Scientist: The target is a bacterial HEPN domain-containing protein: MNEEAVRLWVQKAEDDLQAGKLLMQTENPITWIVCFHMQQCVEKYLKAFLIFHGREQPRTHNIPALVNLCAEIDPSFGQLKSRGVRELTRYAIIFRYGEEPYTPDQKETQRAIELAERTRSLVRQRLVQAGMVLEQE

The starting design is a 90-residue minibinder: SLYKKVAEAFLALNKKQITEAVKEIVKQVPPKIRDGVIAIGMFVKAVLEAQENSGYEISPELLGFVVKFLLKKATDEDLEKIAEIAKKNQ

Where do they meet?

Colleague: The structures and affinity rankings are all predictions, with no measurements behind them. Binder helices 3 and 4 cover a largely hydrophobic target patch that includes Leu23, Ile30, Trp32, Ile33 and Phe36. Helix 3 also runs past the target's charged Lys12, Asp16 and Lys44.

Scientist: What does p.Asn53Thr do, near the end of binder helix 3?

Colleague: The mutant ranks about level with the start, so Asn stays. Asn53 rests against target Trp9 and makes a backbone hydrogen bond with target Arg59. Thr only grazes them, suggesting that those contacts contribute little.

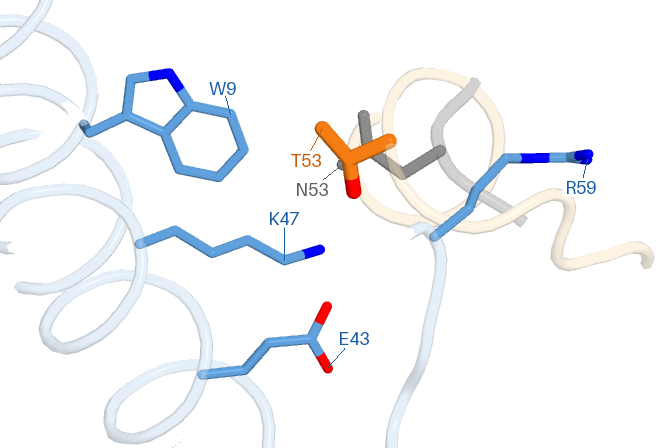
Binder p.Asn53Thr near target Trp9 and Arg59, with the old side chain gray, the new one orange and target residues blue. Dashes in these pictures mark polar contacts in a single prediction; the discussion ignores those that don't recur across predictions.

Scientist: And p.Asp35Leu + p.Asn53Lys, both in helix 3?

Colleague: That pair is expected to reduce affinity. Leu35 gains contact with target Leu22, while Lys53 still meets target Trp9 but loses the hydrogen bond and brings a positive charge near target Lys47. Repulsion may outweigh the added packing, though neither change is tested alone.

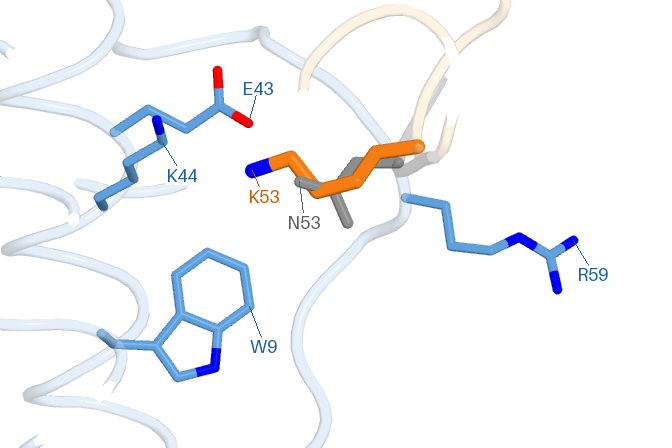
Binder p.Asn53Lys with target Trp9, Glu43, Lys44 and Arg59.

Scientist: What about p.Ile38Val in the same helix?

Colleague: Predicted affinity is essentially unchanged, and Ile stays. Although smaller, Val sits more snugly against target Leu22, with no evident benefit.

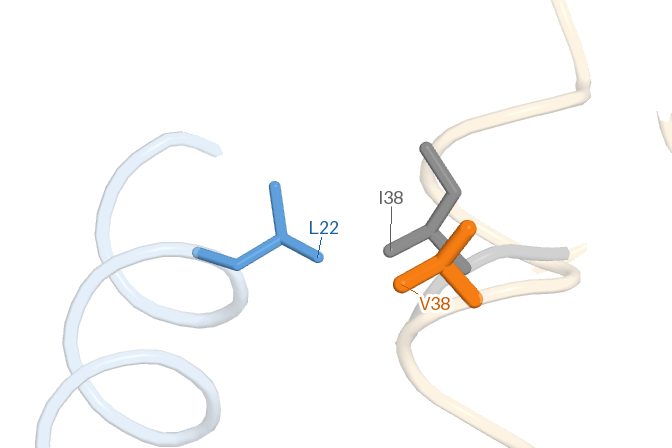
Binder p.Ile38Val beside target Leu22.

Scientist: How does p.Phe43Trp + p.Leu70His fare, spanning helices 3 and 4?

Colleague: It ranks far lower than the start. Binder Phe43 nestles among target Trp32, Ile33, Phe36, His37 and Phe95, and binder Leu70 meets target Leu23. The mutant cannot be placed reliably. Trp may crowd the pocket, or polar His may suit its hydrophobic neighbour poorly.

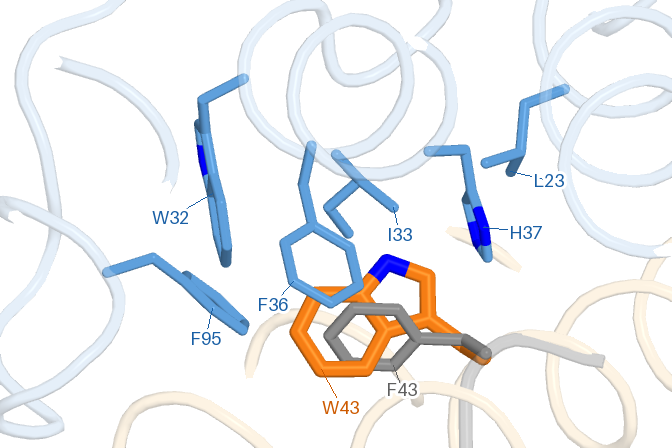
Binder p.Phe43Trp, overlaid on the earlier pose, among target Trp32, Ile33, Phe36 and His37.

Scientist: Back at binder position 53, what of p.Asn53Asp?

Colleague: The ranking hardly moves. Asp preserves the contact with target Trp9 and the backbone hydrogen bond with Arg59, and its negative charge brings no apparent advantage.

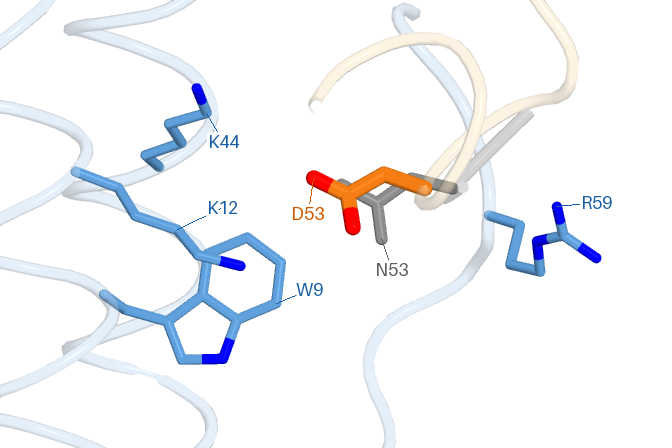
Binder p.Asn53Asp with target Trp9, Lys12, Lys44 and Arg59.

Scientist: And the longer amide, p.Asn53Gln?

Colleague: It also ranks alongside the start, which remains the best design so far. Gln keeps the same interactions with target Trp9 and Arg59, so this position seems to accept several polar shapes.

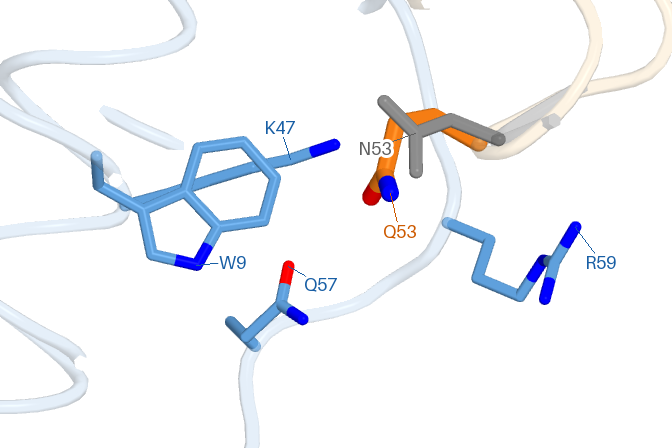
Binder p.Asn53Gln near target Trp9, Lys47, Gln57 and Arg59.

Scientist: What happens with p.Glu49Tyr, a turn earlier in helix 3?

Colleague: It is expected to reduce affinity. Binder Glu49 lies against target Lys12 and forms a salt bridge with Lys44, despite the target's negative Asp16 nearby. Tyr's contacts are uncertain, but a neutral ring cannot keep that bridge, which may explain the loss.

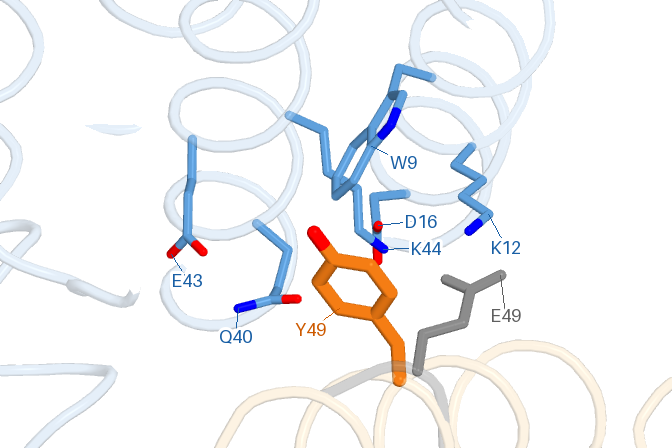
Binder p.Glu49Tyr, overlaid on the earlier pose, near target Lys12, Asp16 and Lys44.

Scientist: How about p.Phe43Ile + p.Ile58Tyr?

Colleague: This mutant ranks lower, and its binding arrangement is unresolved. Ile58, in the binder loop after helix 3, originally just brushes target Phe95. Removing the ring at binder position 43 could leave the aromatic pocket underfilled, but the two effects cannot be separated.

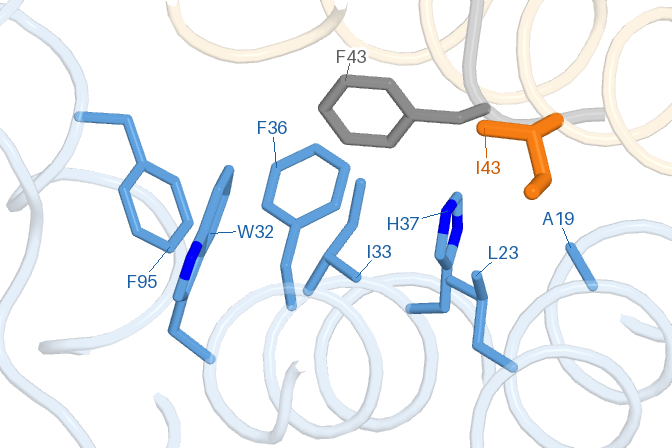
Binder p.Phe43Ile among target Trp32, Ile33, Phe36, His37 and Phe95.

Scientist: What does p.Ala50Leu do in helix 3?

Colleague: It ranks lower than the start. Ala50 makes only glancing contact with target Gln40. There is no dependable placement for the mutant, so a shortage of room for Leu is just an inference.

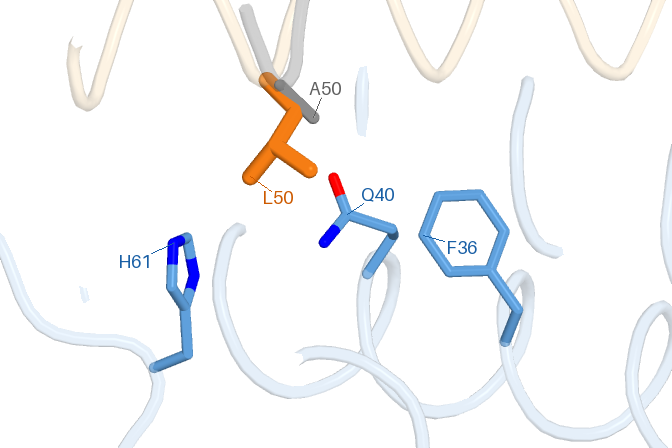
Binder p.Ala50Leu with target Phe36, Gln40 and His61.

Scientist: And the helix 3 neighbours, p.Met42Ile + p.Phe43Trp?

Colleague: Together they are expected to reduce affinity. The binder's flexible Met42 lies over target Gln18 and Ala19, beside the pocket holding binder Phe43. The new contacts are unclear; either branched Ile or bulkier Trp could spoil the fit.

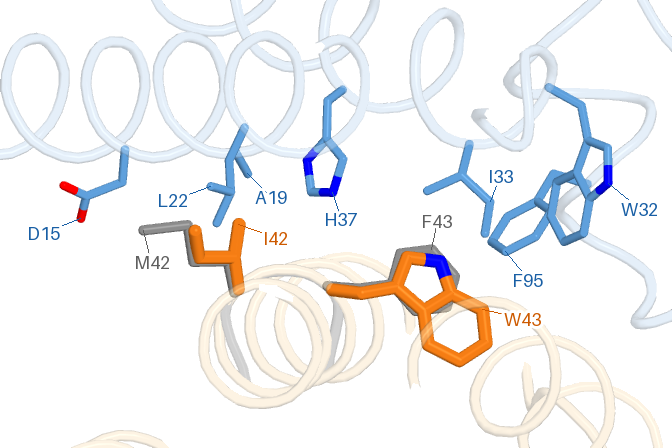
Binder p.Met42Ile + p.Phe43Trp, overlaid on the earlier pose, near target Ala19, Leu22, Trp32 and His37.

Scientist: What about p.Ala46Leu, midway along that helix?

Colleague: That ranks far lower. Ala46 lightly touches target Asp16, Phe36, His37 and Gln40. The mutant's geometry is uncertain, but Leu in such an enclosed spot would plausibly push the helix away.

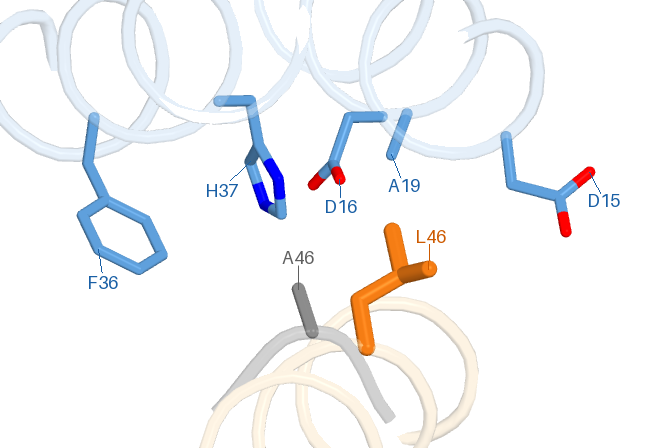
Binder p.Ala46Leu near target Asp16, Ala19, Phe36 and His37.

Scientist: And p.Ala46Ser?

Colleague: It is expected to enhance affinity, and becomes the best design so far. Where Ala merely approaches target Asp16, Ser hydrogen bonds to it. Its hydroxyl seems to give the carboxylate a partner while adding very little bulk.

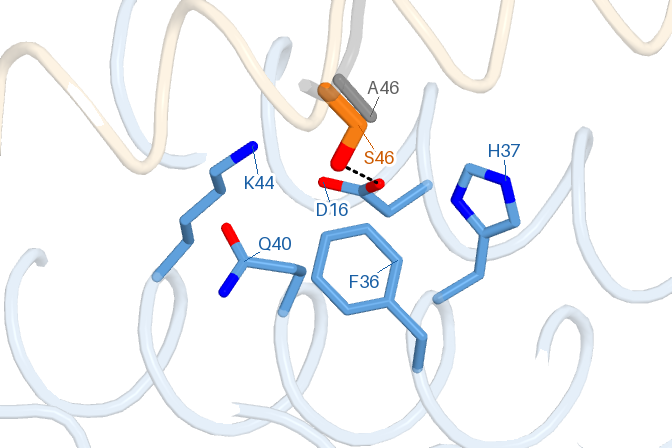
Binder p.Ala46Ser with target Asp16, Phe36, His37 and Gln40.

Scientist: From that design, what does p.Ser46Val + p.Gly55Gln do?

Colleague: It ranks far lower, with no trustworthy model of its contacts. Val cannot hydrogen bond to target Asp16 and may crowd it. Binder Gly55, in a loop skimming target Arg59, may also allow a backbone shape that Gln disfavors. Either could be responsible.

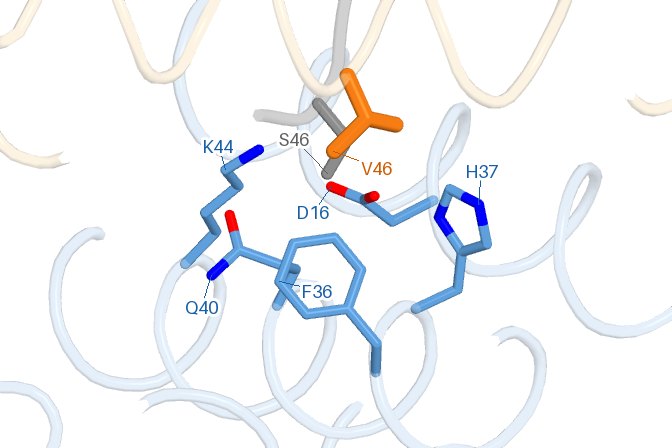
Binder p.Ser46Val with target Asp16, Phe36, His37 and Gln40.

Scientist: How does p.Phe43Leu fare by itself?

Colleague: It ranks lower than the Ser46 design. Leu still reaches target Ile33 and Phe36 but loses Trp32 and Phe95. This isolates binder position 43, and suggests that hydrophobicity alone cannot replace the reach of a flat ring.

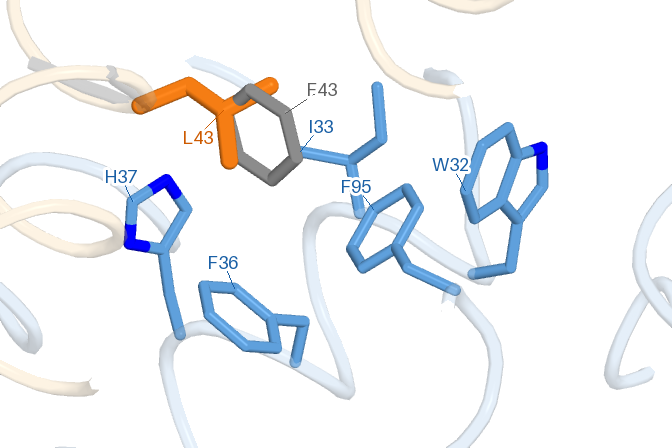
Binder p.Phe43Leu among target Trp32, Ile33, Phe36 and Phe95.

Scientist: What about p.Asn53Thr with Ser46 present?

Colleague: Expected affinity stays much the same, and the change is not kept. Thr exchanges Asn's contact with target Trp9 for faint ones with target Glu43, Lys47, Arg59 and Thr60.

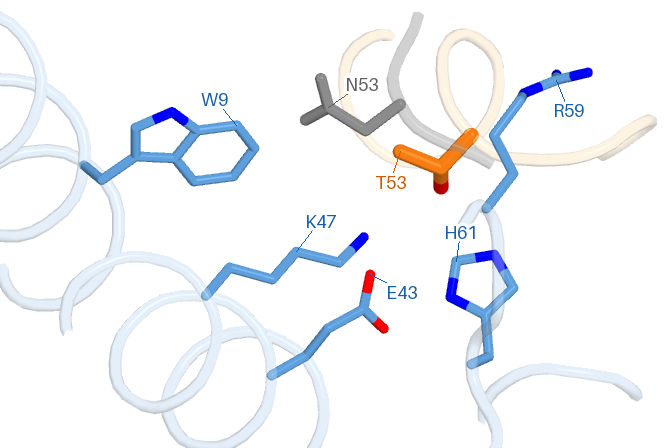
Binder p.Asn53Thr near target Trp9, Glu43, Lys47 and Arg59.

Scientist: And p.Phe69Arg, in helix 4?

Colleague: This ranks far higher and joins Ser46 in the best design so far. Phe leans on target Ile30; Arg keeps that contact and adds a hydrogen bond to the backbone of target Asn28. A long hydrocarbon stem with a polar tip appears well suited to this target loop.

Elsewhere, binder Asp35 and Ile38 settle against target Leu22, and binder Ser46 against target Phe36, while binder Asn53 eases off target Trp9. The gain may therefore include a wider adjustment of the fit.

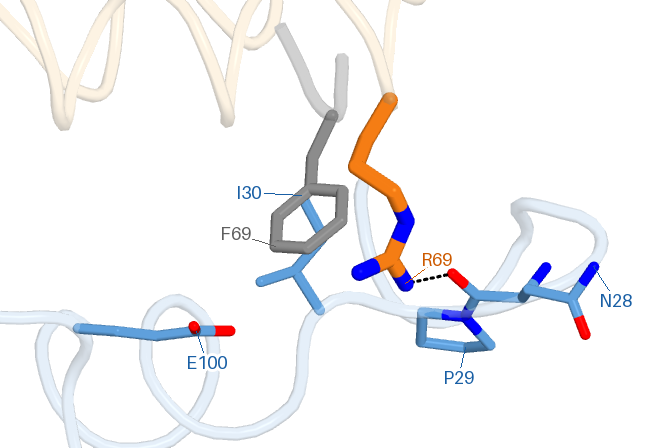
Binder p.Phe69Arg beside target Asn28, Pro29, Ile30 and Glu100.

Scientist: What does p.Ala39Leu + p.Asn53Thr do in helix 3?

Colleague: The pair is expected to enhance affinity, and both changes carry forward. Ala39 meets target Leu23, whereas Leu spans Leu22 and Leu23. Binder Asp35, Ile38 and Leu70 give up their contacts with those leucines. Thr53, like Asn here, only skirts the target. Its earlier neutrality makes Leu39 the likelier contributor, although no mutant isolates that change.

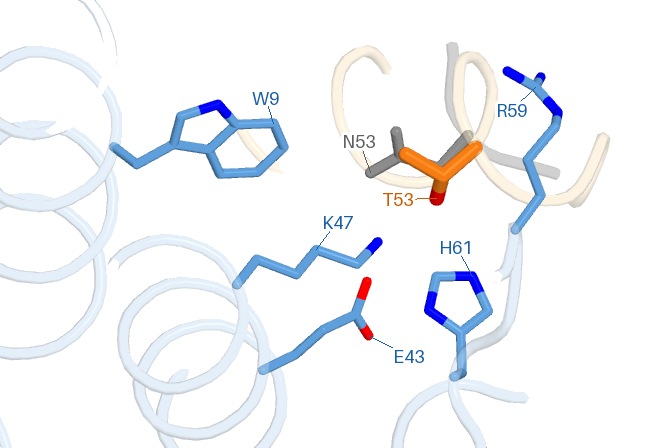
Binder p.Asn53Thr with target Glu43, Lys47, Arg59 and His61.

Scientist: And p.Tyr56Leu, in the loop after helix 3?

Colleague: It ranks about even with the best design so far, so Tyr stays. Tyr rests on target His61, while Leu meets target Phe36 and Ile94, apparently an equal trade.

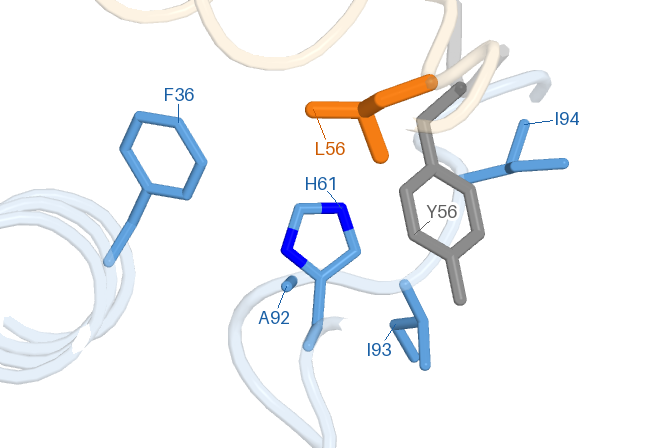
Binder p.Tyr56Leu near target Phe36, His61 and Ile94.

Scientist: Which design is best overall?

Colleague: The one carrying p.Ala39Leu + p.Ala46Ser + p.Asn53Thr + p.Phe69Arg. It ranks far higher than the start, and its interface is confidently predicted: SLYKKVAEAFLALNKKQITEAVKEIVKQVPPKIRDGVILIGMFVKSVLEAQETSGYEISPELLGFVVKRLLKKATDEDLEKIAEIAKKNQ

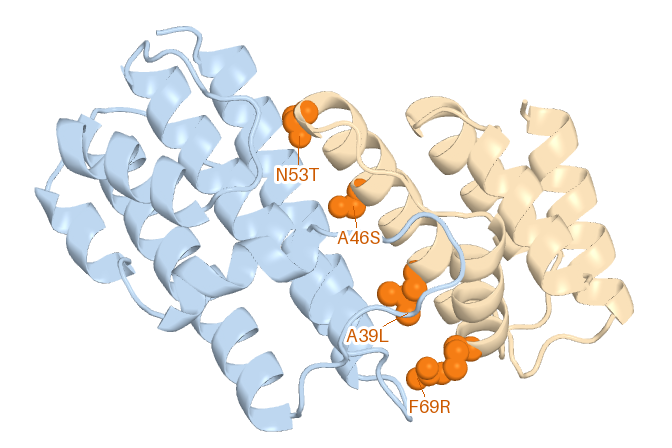
The final complex, with the target pale blue, the binder pale orange and side chains differing from the start as orange spheres.

Scientist: So what does this target want from a binder?

Colleague: The predictions favor a hydrophobic face with well-placed hydrogen bond donors. On binder helix 3, that means Phe43 among target Trp32, Ile33, Phe36 and His37, a small hydroxyl at position 46 for target Asp16, and Glu49 paired with target Lys44. Leu39 probably helps by covering target Leu22 and Leu23. On helix 4, they favor Arg69 reaching the backbone of target Asn28, alongside binder Leu62 and Val66, which meet target Trp32 but are never varied.

They disfavor Leu in place of the small residues at binder positions 46 and 50, loss of the ring at 43, and Tyr at 49. Trp at 43 is doubtful too, though it appears only with other changes. Position 53 tolerates Asn, Thr, Asp or Gln, but Lys there warrants caution because target Lys47 is close.